Designing a nanobody against an actinomycete sulfur carrier protein

The binder covers a patch of β-strand and loop on a sulfur carrier protein from Actinomycetes. Valines, alanines and glycines make up much of this surface, alongside arginines, acidic residues and a histidine. All structures and binding effects here are model predictions, and none is an experimental finding.

Target sequence: MSGGDQAHGTGRARLRITLNGEPHDADPGTTVRGLVEHVTGHRVGDDGHRPDGGRLGVAVAVDETVVPRSRWSARTLVDGERVDVVTAVQGG

Starting nanobody: QVQLQESGGGLVQAGGSLRLSCAASGSIDSAVAMGWYRQAPGKQREFVAISLGANYLFAGSVKGRFTISRDNAKNTVYLQMNSLEPEDTAVYYCNVDLDRGEYWGQGTQVTVSA

A model of the two together, with the target as the first chain:
């Protein structure tokens, strides 16, 4: 393989975002839905709800704009964005 | 179906306080999230305060000045706004997420004069 030069068209560079105030690397193409799955450890459907019927107490803001659950699957993260994921668990 | 009705908005001088109420027509005990959002003229709607269980998120611009609470017996969510600034002028909307549905109030105007 000519190796390691430009991944033209897809790119393999990780996104660097701020997640709840801390640096976080994500794969290119990661959506808010995918980030919520990562943070919570639960599968999340395209509508922003758990497919198994369990509750998912989560709110997400990107650069202080709330992303509603119905938009999580379509909202792709961009390098440099600030993301706040608030869960029902202690943290905040 | 849940209907939300905000109240408590109005005109206040900078430095003053207001308490917004959001009365729900049905039980909100099962809500996974409740919150307040606002929209100033010409701007996108932004979150103000979100309550999820025992956790809270506040927009940076209101942190330390606003608090959110609820009274489940009354199916009501409150936003206490202290030390108001002209930049807090907006229509404030209540939002309740029941996990199976998301509901919004019609909004209440808050105007903060210098």
């Amino acid at each position: 393989m000519s190796g390691g030069d430009q991944a033209h068209g897809t790119g393999r560079a990780r996104l660097r975002i701020t997640l709840n105030g801390e640096p976080h690397d994500a794969d290119p193409g990661t959506t808010v839905r995918g980030l919520v799955e990562h943070v919570t450890g639960h599968r999340v459907g395209d509508d922003g709800h758990r497919p198994d019927g369990g509750r998912l107490g989560v709110a997400v803001a990107v650069d202080e704009t709330v992303v509603p659950r119905s938009r999580w699957s379509a909202r792709t993260l961009v390098d440099g964005e600030r993301v706040d994921v608030v869960t029902a668990v202690q943290g905040g | 179906q849940v209907q939300l009705q905000e109240s408590g908005g109005g005109l206040v001088q900078a430095g003053g306080s207001l308490r917004l109420s959001c009365a729900a027509s049905g039980s909100i005990d099962s809500a996974v999230a409740m919150g307040w959002y606002r929209q100033a003229p010409g701007k996108q709607r932004e979150f103000v305060a979100i309550s999820l269980g025992a956790n809270y998120l506040f927009a940076g611009s209101v942190k330390g000045r606003f608090t959110i609470s609820r009274d489940n017996a009354k199916n009501t969510v409150y936003l206490q706004m202290n030390s108001l600034e002209p930049e807090d002028t907006a229509v404030y909307y209540c939002n309740v997420d029941l996990d199976r549905g998301e509901y919004w109030g019609q909004g209440t105007q808050v105007t903060v004069s210098a």

Residues are numbered sequentially along each chain, not by an antibody scheme, and belong to the binder unless marked as the target's. Each mutant is made from, and compared with, the baseline, meaning the best design so far.

1. Should we prioritize L52Y? In CDR2, L52 lies against target G57, V58, V86, T87 and A88. Result: No; predicted binding falls. The mutant cannot be placed reliably on the target, perhaps because the ring is too bulky for this spot.

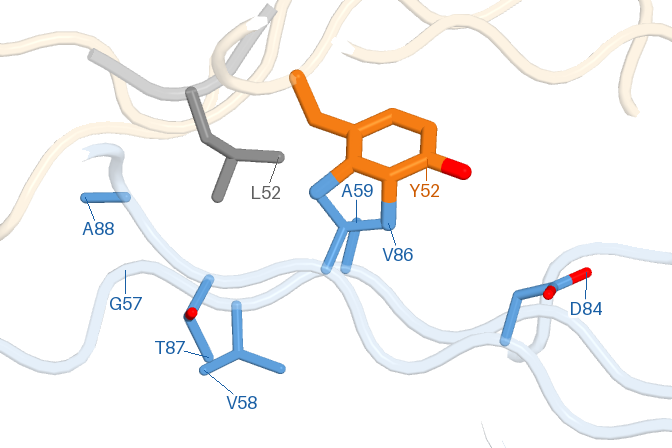
L52Y near target G57, V58 and V86 to A88, with the old side chain gray, the new one orange and target residues blue. Dashes in these pictures mark polar contacts in a single prediction; the text follows the consensus of the predictions, so the two can differ.

2. True or false: A31Y/R100Y binds less tightly than the baseline? A31 in CDR1 grazes target R55, and R100 in CDR3 grazes target H49. Result: False; it is predicted to bind more tightly, and both replacements are kept. The pose shifts, setting Y31 against target R55 and G57, while Y100 finds no lasting partner. D29 gains a salt bridge to target R55 and L52 reaches target A59, though D99 loses its bridge to target R69. The added ring contact and the removal of a positive charge may both help.

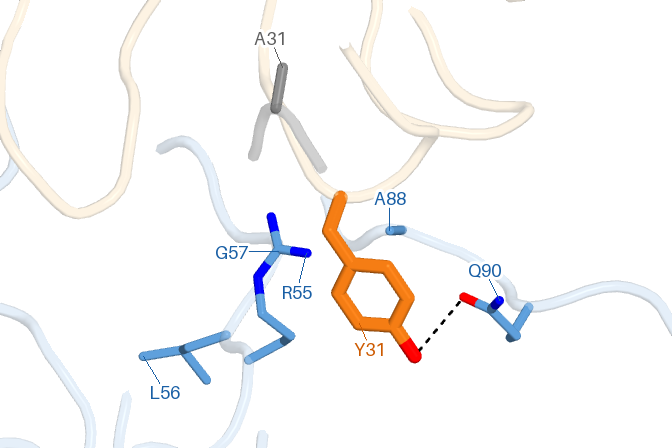
A31Y near target R55 and G57, with the old binder laid onto the new pose.

3. What outcome should we expect from N55H/D99E? N55 in CDR2 hydrogen-bonds to the backbone of target T87. D99 in CDR3 forms a salt bridge with target R55, and its backbone bonds to target H49. Result: Binding is likely impaired, and the pose is uncertain. Histidine may not reproduce asparagine's hydrogen bond, but this pair cannot tell us which replacement is responsible.

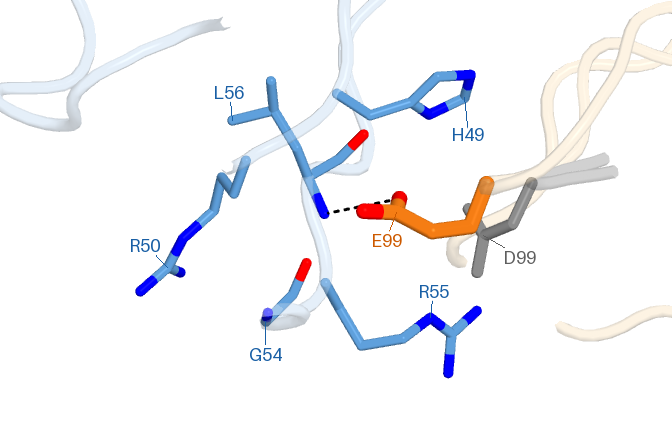
D99E near target H49 and R55.

4. Is Y31R/I50T worth making? Y31 rests on target R55 and G57, and I50 in CDR2 on target A59 and V66. Result: No; predicted binding falls sharply, with no dependable pose. Arginine may be repelled by target R55, and threonine offers less surface to a hydrophobic patch. Either could matter.

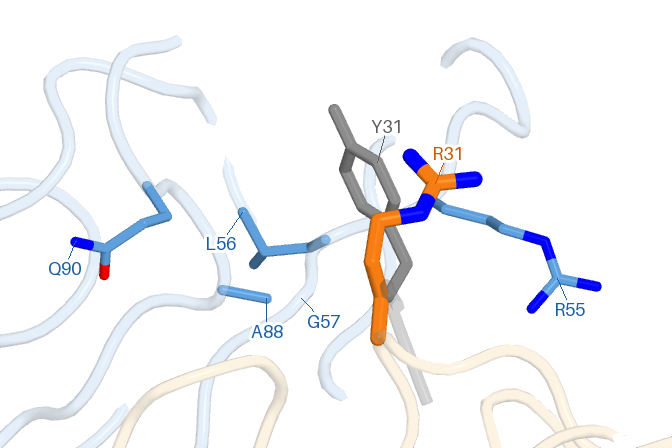
Y31R near target R55 and G57.

5. True or false: Y31S/D99E weakens binding? Y31 covers target R55 and G57, while D99 engages target H49 and R55. Result: True; the prediction is much weaker binding, without a settled pose. Both replacements alter partners of target R55, and serine probably cannot supply the ring's broad contact.

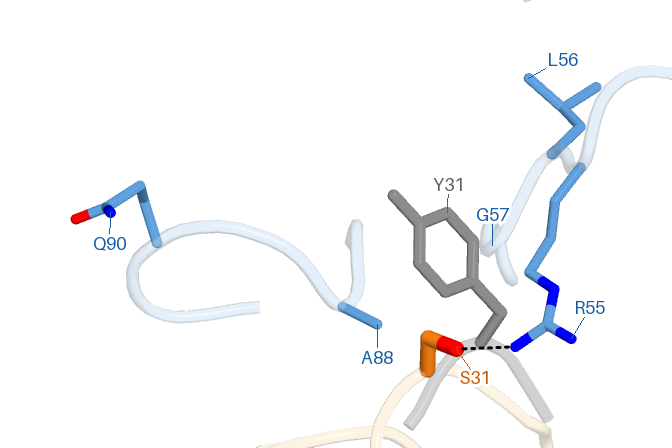
Y31S near target R55 and G57.

6. How should L57Y/D99E compare with the baseline? L57 in CDR2 contacts target D84 and V86, and D99 again meets target H49 and R55. Result: Binding is likely comparable, and the baseline stays. Y57 keeps its contacts and adds a hydrogen bond to target D84. E99 preserves aspartate's interactions, and E102 reaches target P68. Glutamate can thus be accommodated, which casts suspicion on N55H and Y31S in the earlier pairs, unless Y57 is offsetting a cost.

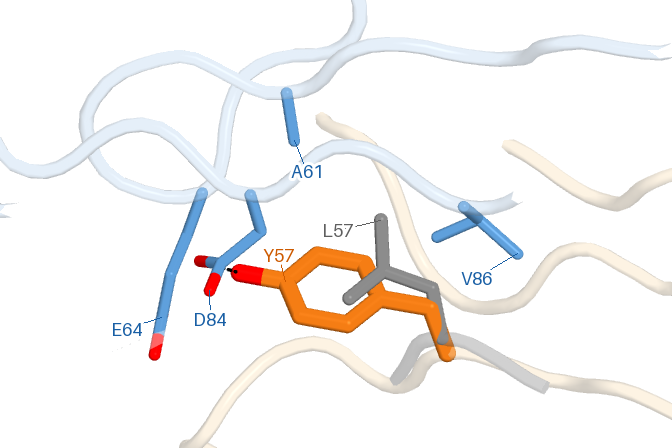
L57Y near target D84 and V86.

7. Should S30P/G53N be a priority? S30 in CDR1 and G53 in CDR2 each brush target A88. Result: No; binding is predicted to drop, and the placement is unreliable. Such faint contacts explain little, though adding proline or removing glycine could distort a loop.

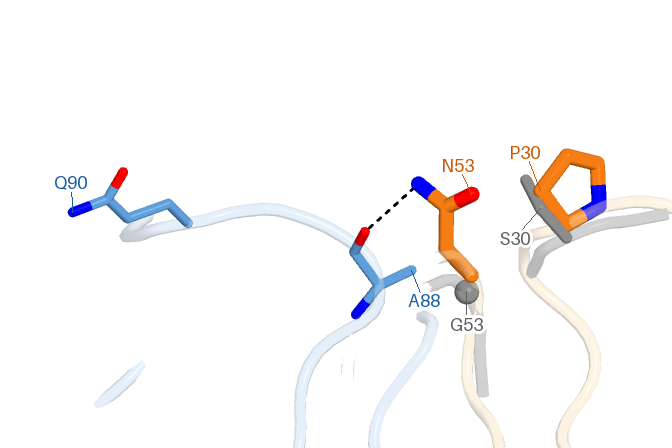
G53N and S30P near target A88 and Q90.

8. True or false: S30G/Y31W binds less tightly? S30 skims target A88, and Y31 lies on target R55 and G57. Result: True, according to the prediction, and no clear pose emerges. Tryptophan may be too large, or glycine may loosen CDR1.

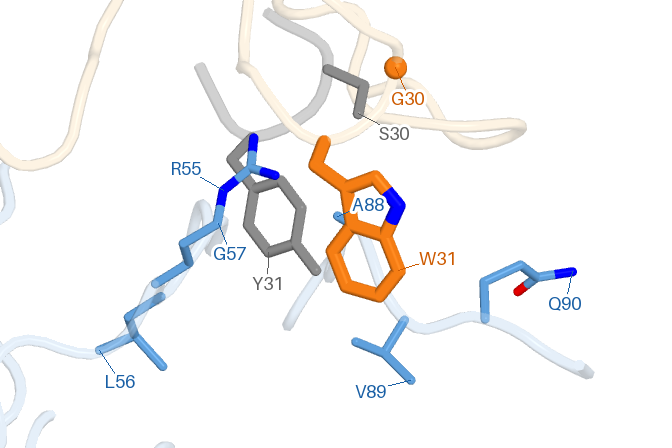
Y31W and S30G near target R55, G57 and A88.

9. What do we expect from D29N? In CDR1, D29 forms a salt bridge with target R55. Result: Binding is likely impaired, with the pose in doubt. Asparagine has nearly the same shape but no charge, so this single replacement suggests that the charge pairing matters.

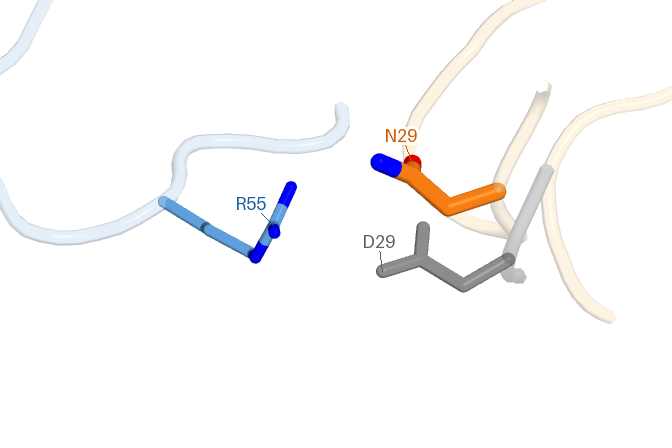
D29N near target R55.

10. Should we choose Y31G for synthesis? It removes the side chain lying against target R55 and G57. Result: No; modelled binding falls and the pose becomes uncertain. With nothing else changed, this supports a role for the tyrosine ring, although glycine's flexibility may add to the loss.

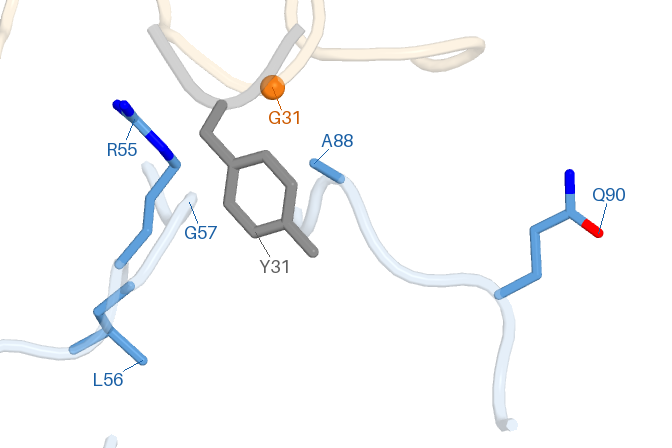
Y31G near target R55 and G57.

11. True or false: V32T/L98D loosens binding? V32 in CDR1 has only slight contact with target R55, as does L98 in CDR3 with target H49. Result: False; predicted binding tightens, and both replacements enter the baseline. The new residues remain peripheral, with D98 also grazing target R69. D97 now rests against that arginine and bonds to its backbone, and D99 bonds to the backbone of target L56, while L52 leaves target A59. Extra negative charge may suit these basic surroundings, but neither replacement is tested alone.

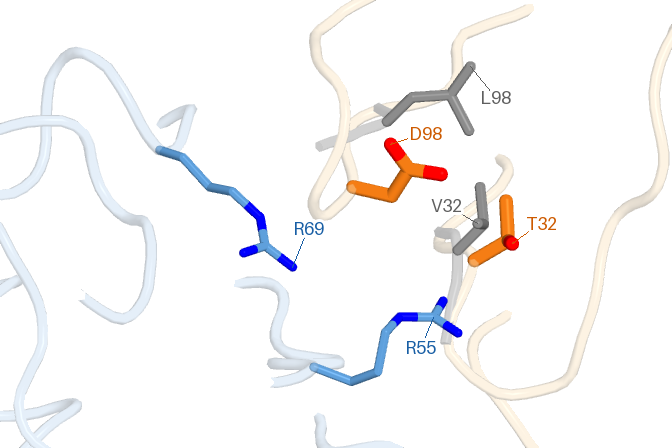
L98D and V32T near target R55 and R69.

12. What is the expected effect of L52V? L52 sits against target G57, V58, V86, T87 and A88. Result: Binding is likely improved, and V52 is carried forward. Valine gives up target V58 and retains the rest. Together with the tyrosine result, this suggests a tight space that suits a compact hydrophobic side chain.

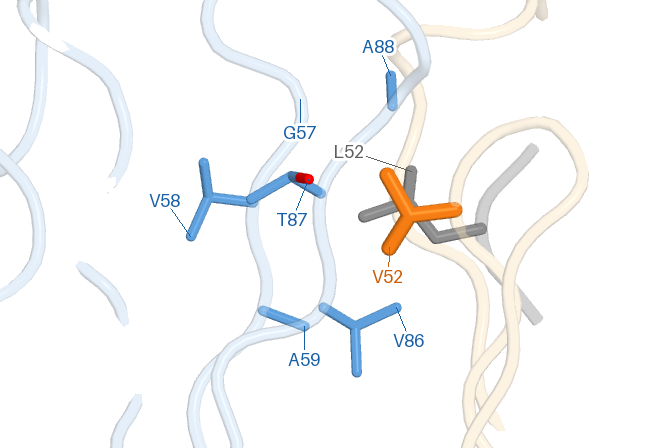
L52V near target G57, V58 and V86 to A88.

13. Should we prioritize T32N? T32 only grazes target R55. Result: No; computed binding falls. N32 makes the same light contact, but D97 loses its hydrogen bond to the backbone of target R69. The effect may be indirect, with a β-branched residue at 32 helping to position the loops.

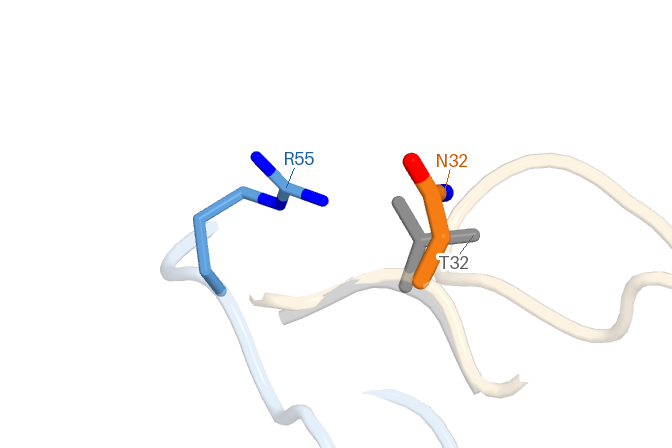
T32N near target R55.

14. True or false: A33V/A59L binds less tightly? A33 in CDR1 brushes target V58 and A59, while the binder's own A59, in CDR2, brushes target E64. Result: False; tighter binding is predicted, and both replacements are kept. V33 settles against target G57 and V58, and L59 and framework F47 against target E64, although D97 eases away from target R69. The larger side chains plausibly fill gaps left by alanine.

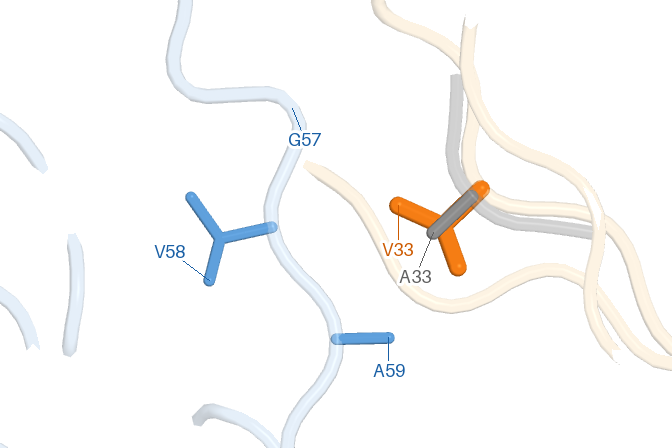
A33V near target G57, V58 and A59.

15. How should S30D/L59A fare? S30 is at the fringe of target A88, and L59 leans on target E64. Result: Binding is likely comparable, so the baseline holds. D30 stays marginal and A59 hardly reaches target E64, while D99 gains contact with target L56 and Y100 with target R55. Leucine seems dispensable, which hints that V33 drove the previous gain, though compensation here is possible.

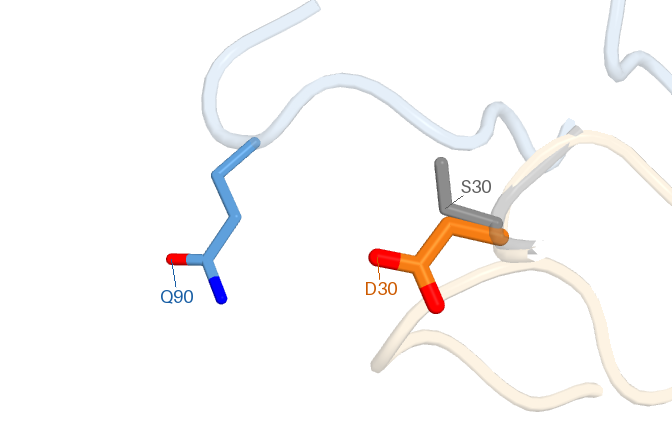
S30D near target Q90.

16. Does Y56F deserve priority? Y56 in CDR2 makes glancing contact with target V86. Result: No particular reason; predicted binding is about unchanged, and Y56 stays. Phenylalanine makes the same faint contact, so the hydroxyl appears to contribute little.

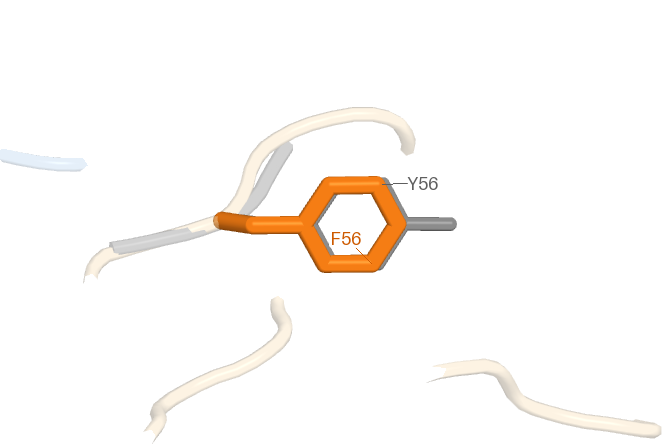
Y56F, with no target residue close enough to be drawn.

17. True or false: V52Y weakens binding? V52 nestles against target G57, V86, T87 and A88. Result: True; predicted binding is far weaker, with no trustworthy pose. Tyrosine has now lost to both leucine and valine here, strengthening the inference that room is limited.

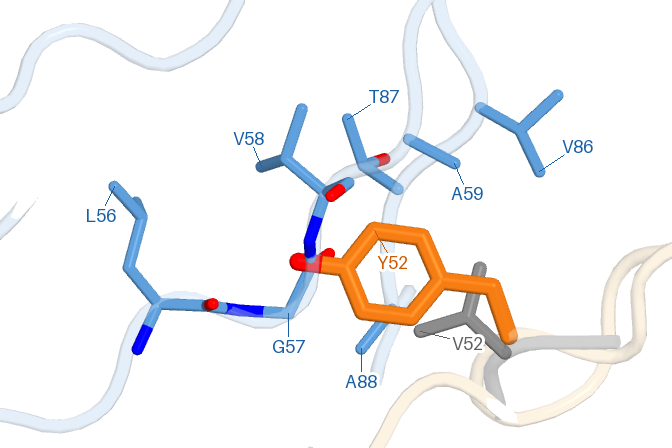
V52Y near target G57 and V86 to A88, with the mutant laid onto the earlier design's pose.

18. What outcome is expected for G53E/D97W? G53 skims target A88, and D97 in CDR3 hydrogen-bonds to the backbone of target R69. Result: Binding is likely impaired. E53 just reaches target A88 and Q90. W97 lies against target V58, A59 and R69, but V33 loses target G57 and V58, and I50 loses target A59. The ring may displace existing contacts while removing a useful charge, and losing G53 could also cost something.

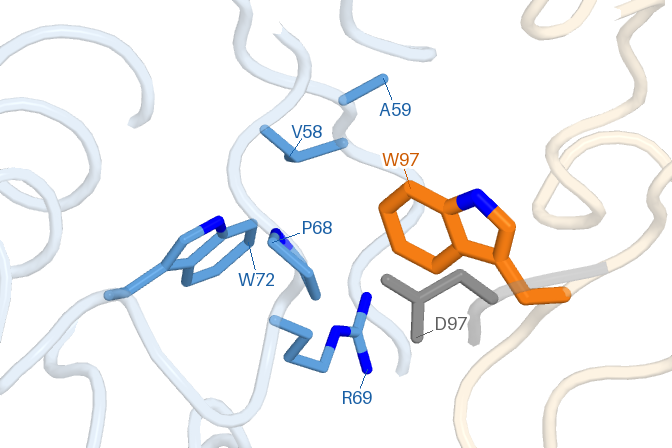
D97W near target V58, A59 and R69.

19. Should we put G101N forward? G101 in CDR3 has no consistent contact with the target. Result: Yes; predicted binding rises, and N101 is kept. It has no regular partner either, but D99 gains contact with target L56 and a hydrogen bond to the backbone of target G57, and Y100 bonds to the backbone of target G53. Asparagine may steady CDR3 in a shape that helps its neighbors.

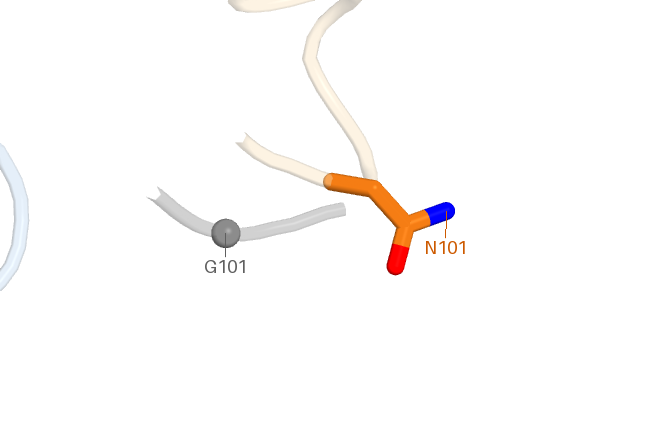
G101N, with no target residue near enough to be shown.

The best design overall carries A31Y/V32T/A33V/L52V/A59L/L98D/R100Y/G101N. It is predicted to bind far better than the starting nanobody, with a confidently modelled interface.

Final sequence: QVQLQESGGGLVQAGGSLRLSCAASGSIDSYTVMGWYRQAPGKQREFVAISVGANYLFLGSVKGRFTISRDNAKNTVYLQMNSLEPEDTAVYYCNVDDDYNEYWGQGTQVTVSA

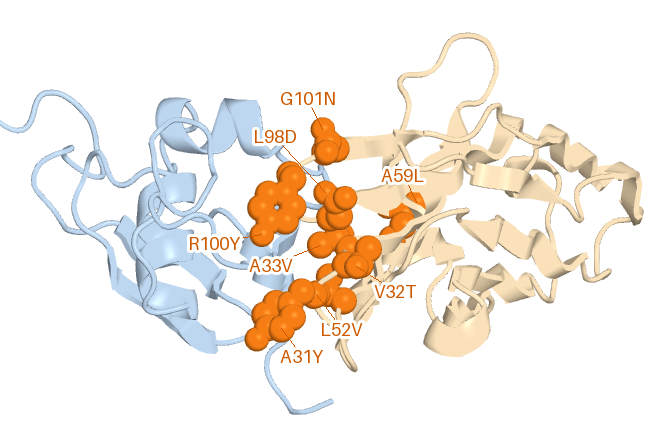
The final complex, with the target pale blue, the binder pale orange and side chains that differ from the start as orange spheres.

What does this target want from a binder? The predictions favor acidic residues facing its arginines: D29 for target R55, D97 for target R69, and D99 for both. They also favor tyrosine at 31, lying across target R55 and G57, and a CDR3 shaped to hydrogen-bond with the target backbone at G53, L56 and G57.

Over the strands and adjoining loops, the predictions favor modest hydrophobic side chains: V33 on target G57 and V58, I50 on target A59, and V52 between target G57 and V86 to A88. Framework Y37 and F47 cover target V66, L57 covers target D84 and V86, and N55 bonds to the backbone of target T87. Positions 56 and 59 appear more forgiving.

The clearest things to avoid, in these predictions, are tyrosine at 52, a neutral amide at 29, glycine at 31 and asparagine at 32. Other substitutes for Y31, along with replacements of I50, G53, N55 or D97, also look unfavorable, though that evidence comes only from paired changes.